The target is a Txe/YoeB family addiction module toxin from Actinomycetes.

Target sequence: MRVSFTTAGWEDYRCWQSEDRAVLRRVNRVIDDICRDDPFTGIGKPERLRYGVDAWSRRIDGEHRLVYRVEGESLLILQARYHY

Starting nanobody, numbered sequentially along the chain: QVQLQESGGGLVQAGGSLRLSCAASGGTFSRYDMGWFRQAPGKEREFVAASDRSGGSTYYADSVRGRFTISRDNAKNTVYLEMNSLKPEDTAVYYCAAGRFIYYNGQVGDVSGFWGQGTQVTVSS

This is the structural model for those sequences.
């Protein structure tokens, strides 16, 4: 599975490199799990978004979620920071 | 923790105007995208309008573009929805939302869940 990012998703991902590498490692673990088997089951309590955008979320930690779409054999990361 | 309170709803004749307000408290207002969603009876909640946290970008559902205007006043911690040329199809409960919204391919989704209790807008023919 190919991993791609929107601009917002890439900015989130890159910020973790300097702000909190433990969070970055958790993000990578979640991405690896999405790519390993079924993208819609696994770690981080996968949930489909309720509104608008056809996407899923997974918990990174108590504060942050990974938001993604699966488009064919590609994984598109929309967001990797915050969940209010 | 942010709390949101909508106001300004009511009964209005088709072609009329209303201004909705949403006051935010309990958080740093400038850190949130703010938006309006609506739900008519028997229908799913739908996106209406959003203002990003900088206030530099606004987004609208196609059904309201050109008729509704979202704005925000950071000094008052308030977001507004100016609704003009109202139609009976605009009848719904309007909800204010705050958080970080997902913007993709012209669509707006909401991963975070800070919501007001809603204000009823009824447009009579």
């Amino acid at each position: 599975m190919r991993v791609s990012f929107t601009t917002a998703g890439w900015e989130d991902y890159r910020c973790w490199q300097s702000e909190d590498r433990a969070v970055l490692r958790r993000v990578n673990r979640v991405i690896d799990d999405i790519c390993r088997d079924d993208p819609f089951t696994g770690i981080g309590k996968p949930e489909r978004l309720r509104y608008g955008v056809d996407a899923w979320s997974r918990r990174i930690d108590g504060e942050h979620r990974l938001v993604y779409r699966v488009e064919g054999e590609s994984l598109l990361i929309l967001q990797a920071r915050y969940h209010y | 923790q942010v709390q949101l309170q909508e106001s300004g709803g009511g009964l209005v004749q088709a072609g009329g105007s209303l201004r909705l307000s949403c006051a935010a408290s309990g958080g740093t207002f400038s850190r949130y995208d703010m938006g309006w969603f609506r739900q008519a009876p028997g229908k799913e909640r739908e996106f209406v309008a959003a203002s990003d946290r900088s206030g530099g970008s606004t987004y609208y559902a196609d059904s309201v573009r050109g008729r509704f205007t979202i704005s925000r006043d950071n000094a008052k911690n308030t977001v507004y929805l100016e609704m003009n040329s109202l139609k009976p199809e605009d009848t719904a409960v309007y909800y204010c939302a705050a958080g970080r919204f997902i913007y993709y391919n012209g669509q707006v989704g909401d991963v975070s869940g800070f919501w007001g209790q809603g204000t009823q807008v009824t447009v009579s023919s």

All structures and binding outcomes here come from computer predictions of the complex, and none is measured.

Carrying F101→Q, the binder is predicted to hold the target more weakly than the starting design does. F101, in the binder's CDR3 loop, only grazes target Q79, yet the glutamine mutant has no reliable binding position. So faint a contact hardly explains the loss, and the ring may instead support the loop's shape.

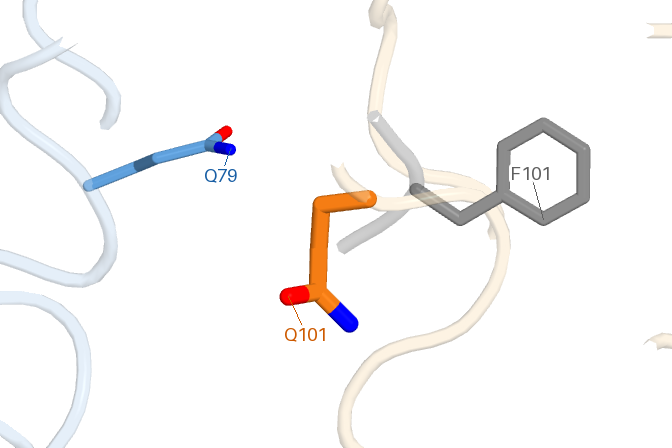
F101→Q is laid onto the earlier pose near target Q79, with the old side chain gray, the new one orange and the target blue. Dashes in these pictures mark polar contacts in a single prediction; some don't hold up in repeat predictions, and the text doesn't count them.

If R100→P is introduced in CDR3, predicted binding is about unchanged, and the swap is not kept. R100 forms a salt bridge with target D12 and rests against target Q79 and Y84. Proline trades these for packing on target Y82, while binder Y32 and F114 leave target Y84. The salt bridge therefore looks dispensable.

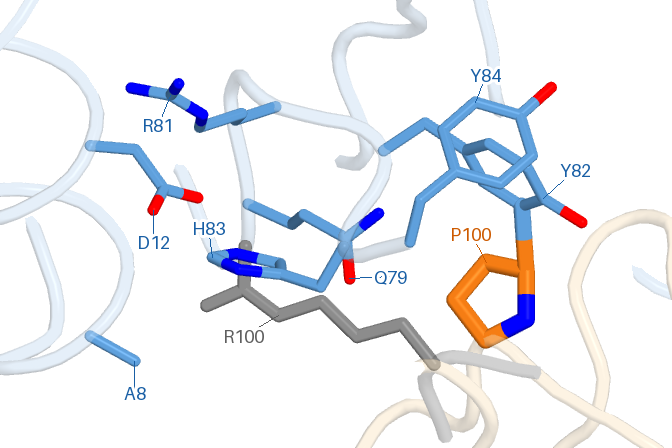
R100→P is shown with target residues including D12, Q79, Y82 and Y84.

When you put S112→F/G113→D into CDR3, predicted affinity falls. Binder S112 brushes target H83 and Y84, and G113 shares a backbone hydrogen bond with that tyrosine. The mutant cannot be placed with confidence. Added bulk or added charge could be responsible, but a double swap cannot tell you which.

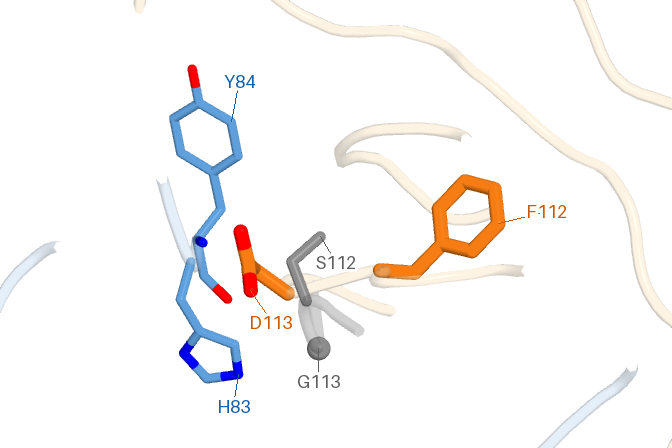
S112→F/G113→D is laid onto the earlier pose beside target H83 and Y84.

With S112→T, the modelled interaction roughly matches that of the starting design, which stays in place. Threonine keeps serine's hydroxyl and adds a methyl group, turning a light touch on target H83 and Y84 into packing against H83. An extra contact need not bring a gain.

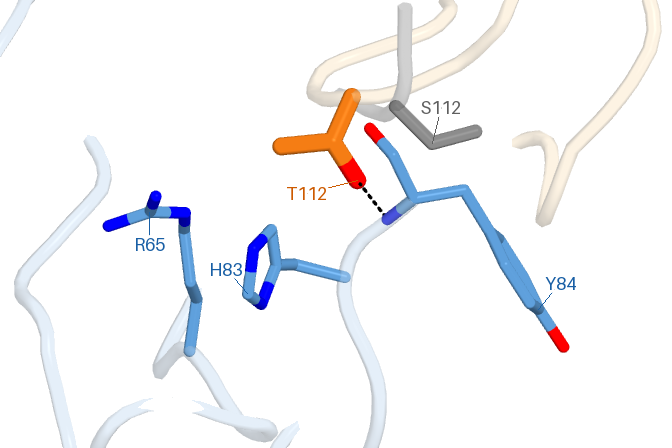
S112→T is shown with target R65, H83 and Y84.

If F101→I is introduced, the prediction is impaired binding. The marginal contact with target Q79 again gives way to a complex with no dependable arrangement. Since both a polar and a branched hydrophobic replacement do worse, the loop may need the aromatic ring itself.

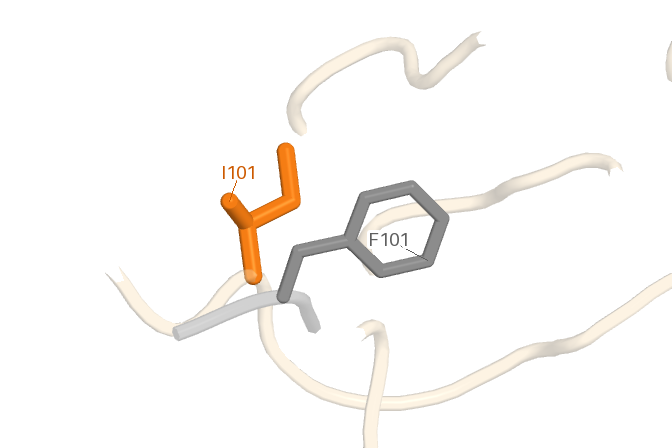
F101→I is shown with no target residue close enough to draw.

When you put D110→N into CDR3, predicted affinity holds about level, and the swap is set aside. Aspartate and asparagine are similar in size, and both merely skim target Y51. The negative charge alone seems to matter little here.

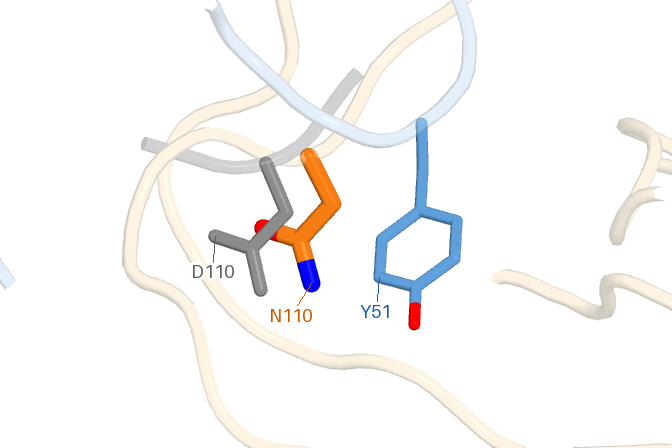
D110→N is shown with target Y51.

Carrying Y103→R/D110→F in CDR3, the binder forms a far stronger predicted interaction and becomes the best design so far. Position 103 has no steady target contact before or after. F110, however, packs against target Y51 and shares a backbone hydrogen bond with it, where aspartate hardly reached it. A phenyl ring offers the broad nonpolar surface that suits a tyrosine.

The binder also shifts. In CDR1, R31 meets target Y84 and Y32 moves from target Y84 to Y82. Framework F37 meets target R50, and binder R100 lets go of target D12 and Q79. The contacts point toward F110, but a contribution from R103 cannot be excluded, and both swaps go forward.

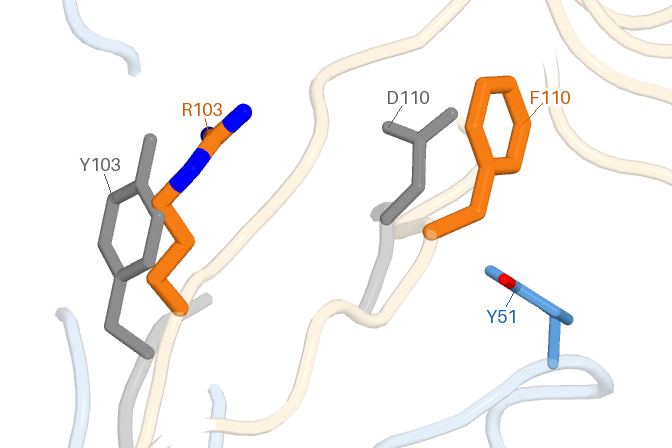
Y103→R/D110→F is shown with target Y51.

If S112→F is added to this design, predicted binding is greatly impaired. Serine now lightly touches target E47 and R65, whereas F112 hydrogen bonds through its backbone to target Y82. Binder R100 regains its salt bridge to target D12, but binder Y32, F37 and Y59 come away from target Y82, R50 and Y51, respectively. The large ring probably disturbs how the whole binder sits.

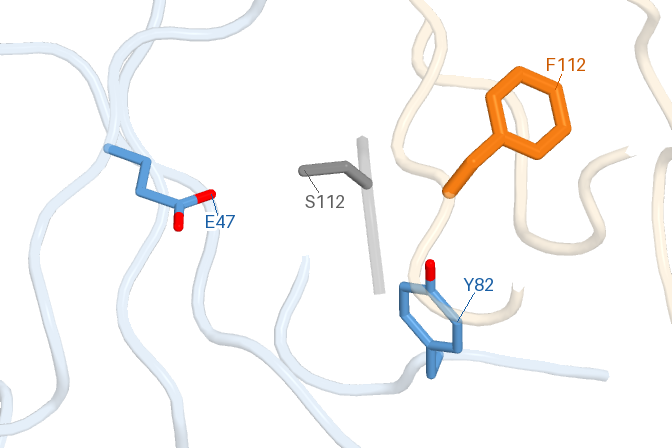
S112→F is shown with target E47 and Y82.

When you put R100→Q/G113→D into the binder, computed affinity drops. Beforehand, R100 lies against target Y82 and hydrogen bonds to the backbone of target H83, while the G113 backbone bonds to target R65. Afterward, Q100 keeps the Y82 contact and bonds to target R65 and the E63 backbone, and D113 forms salt bridges with target R59 and R65. These pairings look attractive, but the binder shifts, losing its CDR1 packing on target Y82 and Y84 and its I102 contact with target L78.

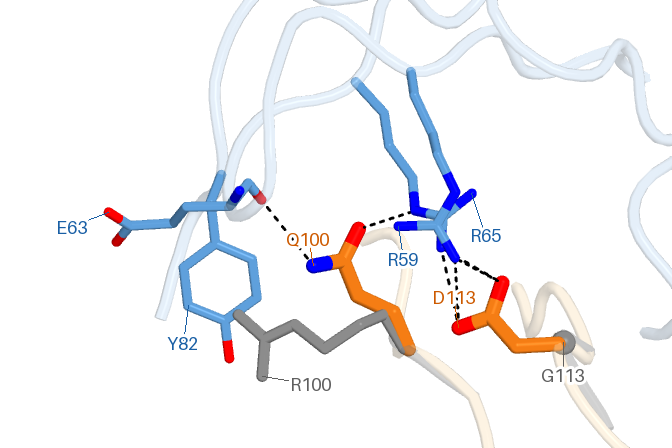
R100→Q/G113→D is shown with target R59, E63, R65 and Y82, with the old binder laid onto the new pose.

Carrying G113→D alone, the binder is expected to bind more weakly than the best design so far. A salt bridge replaces the backbone bond to target R65, but binder R100 ends up near that same positive residue and loses its bond to target H83. Binder Y32 leaves target Y82, and I102 slides from target L78 to L49 and V53. Aspartate appears to cost more in its surroundings than it gains by pairing charges.

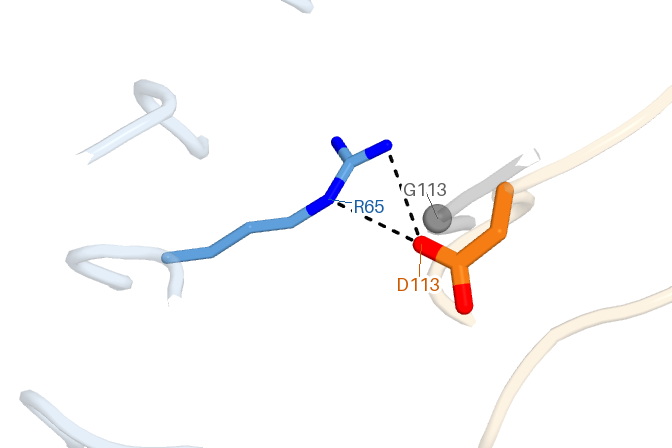
G113→D is shown with target R65.

If V108→I/G109→A is introduced in CDR3, the computed verdict is a large impairment. Both original residues sit lightly against target Y51, G52 and V53. A109 presses on the latter two, I108 has no steady contact, and the binder shifts, giving up its R31, Y32 and F37 contacts with target Y84, Y82 and R50. There may be little room for extra bulk beside this target loop.

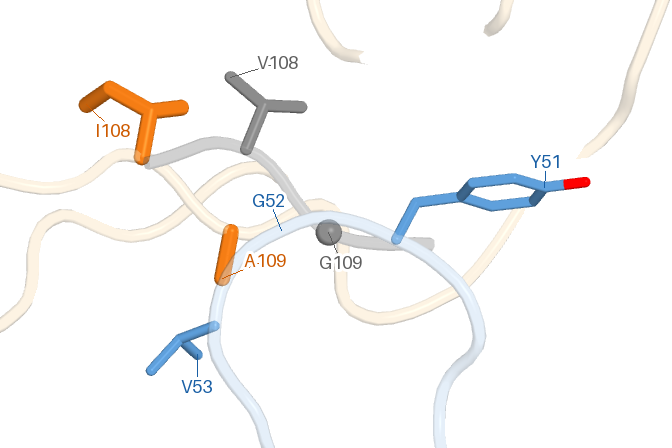
V108→I/G109→A is shown with target Y51, G52 and V53.

When you put Y32→H into CDR1, predicted affinity falls. Tyrosine packs against target Y82, whereas the smaller, more polar histidine hydrogen bonds to it. Ring packing seems to be worth more here, perhaps because a hydrogen bond must compete with water.

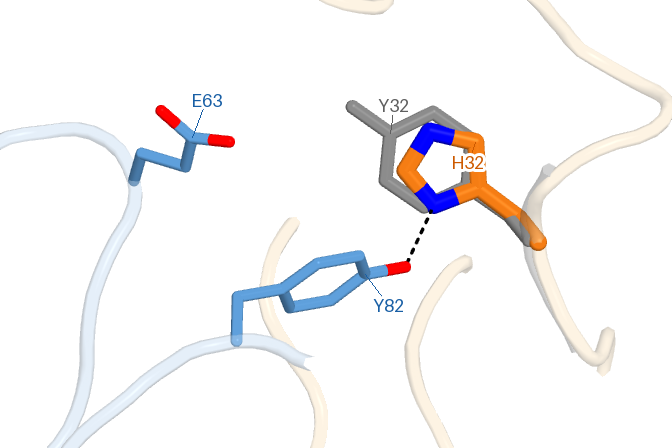
Y32→H is shown with target E63 and Y82.

With G113→A, the modelled interaction is stronger, and this mutant becomes the best design so far. Alanine keeps the backbone bond to target R65 and adds packing against target E63. The backbones of binder G99 and S112 gain bonds to target Y82 and R65, respectively, and V108 settles on target Y51, although F110 loses its backbone bond there. A methyl group plausibly fills a small space and steadies the loop without the charge that aspartate brings.

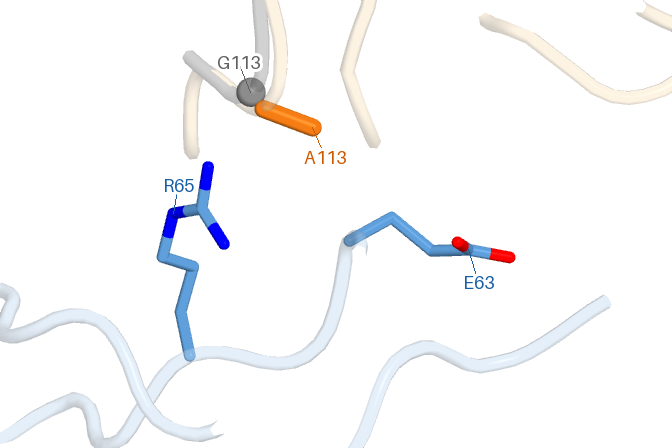
G113→A is shown with target E63 and R65.

If R100→Q is now introduced, predicted binding improves, and the swap is carried forward. Glutamine preserves the packing on target Y82 and the bond to the target H83 backbone, and adds a hydrogen bond to target Q79. A neutral amide may also be more comfortable than arginine near target R65. The earlier loss with this swap probably reflects its partner, G113→D, which does worse even alone.

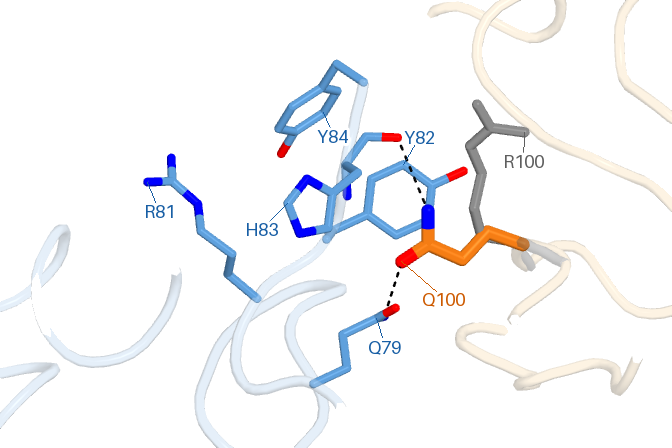
R100→Q is shown with target Q79, R81, Y82, H83 and Y84.

When you put F110→L into the binder, predicted affinity falls sharply. Phenylalanine lies against target Y51, but leucine only grazes target L49 and Y51. Binder F37 and E44 lose their packing and salt bridge with target R50, binder Y59 leaves target Y51, and binder R45 comes near the like charge of R50. Hydrophobicity alone seems insufficient, and the flat ring may hold this side of the interface in place.

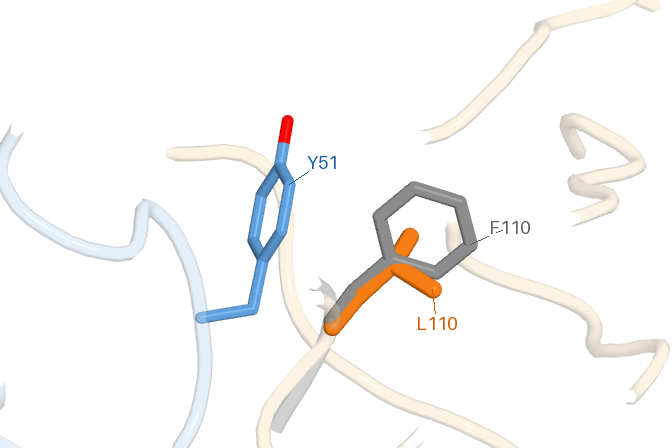
F110→L is shown with target Y51.

Carrying G109→H, the binder is predicted to interact far more weakly than the best design so far. Glycine skims target Y51, G52 and V53, while the histidine mutant finds no convincing placement. The position probably needs glycine's small size or its backbone flexibility.

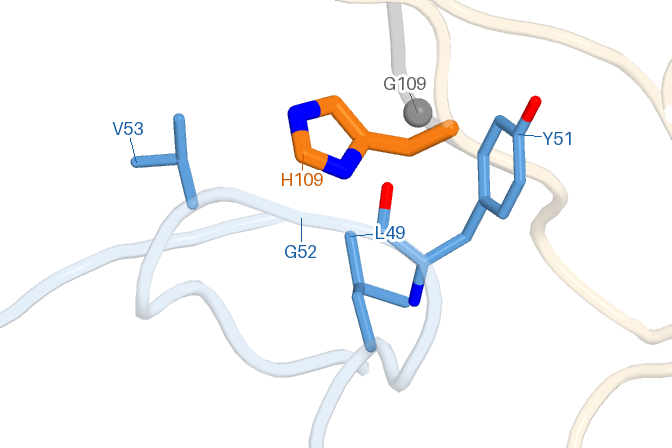
G109→H is shown with target L49, Y51, G52 and V53.

If F110→Y is introduced, computed binding suffers badly. Tyrosine adds only a hydroxyl to the ring that rests on target Y51, yet the complex can no longer be modelled with confidence. The hydroxyl may lack room or a polar partner, though there are no reliable contacts to confirm this.

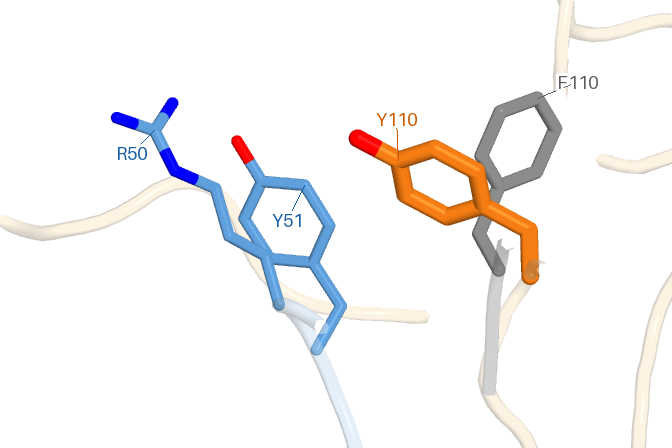
F110→Y is shown with target R50 and Y51.

When you put Y104→D into CDR3, predicted affinity roughly holds, and tyrosine is retained. Y104 spreads across target V53, R69, L76 and L78. Aspartate keeps the V53 contact and forms a salt bridge with R69, so charge pairing apparently makes up for the lost packing.

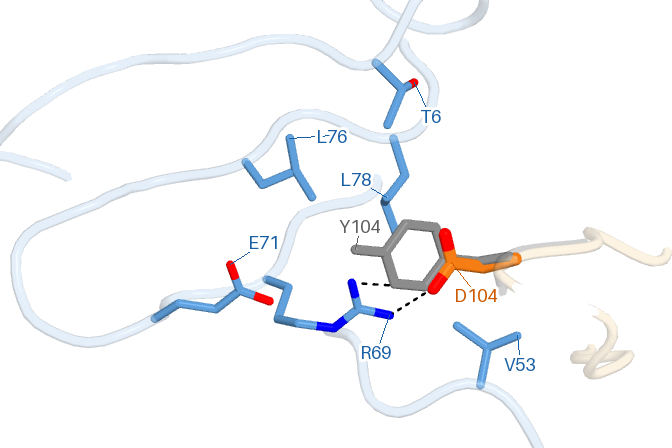
Y104→D is shown with target residues including V53, R69, L76 and L78.

Carrying V108→I, the binder about matches the best design so far in predicted strength, and valine stays. Both side chains rest against target Y51. This tolerance suggests that G109→A caused the loss in the earlier double mutant, although that was made in a different background.

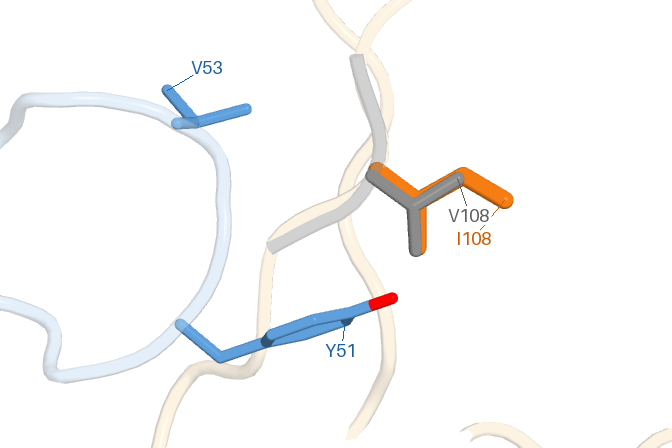
V108→I is shown with target Y51 and V53.

The best design overall carries R100→Q/Y103→R/D110→F/G113→A. Its interface is modelled with confidence, and it is predicted to bind far better than the starting nanobody.

Final sequence: QVQLQESGGGLVQAGGSLRLSCAASGGTFSRYDMGWFRQAPGKEREFVAASDRSGGSTYYADSVRGRFTISRDNAKNTVYLEMNSLKPEDTAVYYCAAGQFIRYNGQVGFVSAFWGQGTQVTVSS

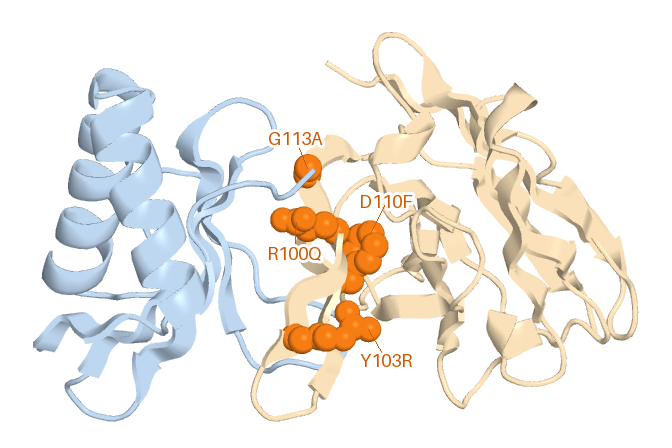
The final complex shows the target in pale blue and the binder in pale orange, with the side chains that differ from the start as orange spheres.

The predictions favor a binder that grips two tyrosine-bearing loops of the target and covers nearby strands. Target Y51 is surrounded by binder F47, Y59, V108 and F110, while target R50 packs against binder F37 and pairs with E44. Position 110 does best with phenylalanine, position 109 with glycine, and position 108 accepts valine or isoleucine.

At the other loop, target Y82, H83 and Y84 are held by binder R31, Y32, R53, G99 and Q100. The models prefer tyrosine to histidine at 32 and a neutral, hydrogen-bonding glutamine at 100. Over the strands, hydrophobic binder I102 and V111 cover target V67, and position 104 can meet target R69 with either a ring or a negative charge. A small alanine at 113 fits against target E63, alongside binder F114, and keeps its backbone bond to target R65.

In the binder, the predictions argue against glutamine or isoleucine in place of F101, a side chain at 109, leucine or tyrosine at 110, a bulky ring at 112 and aspartate at 113. They favor keeping the packing on both target loops over gaining a salt bridge at its expense.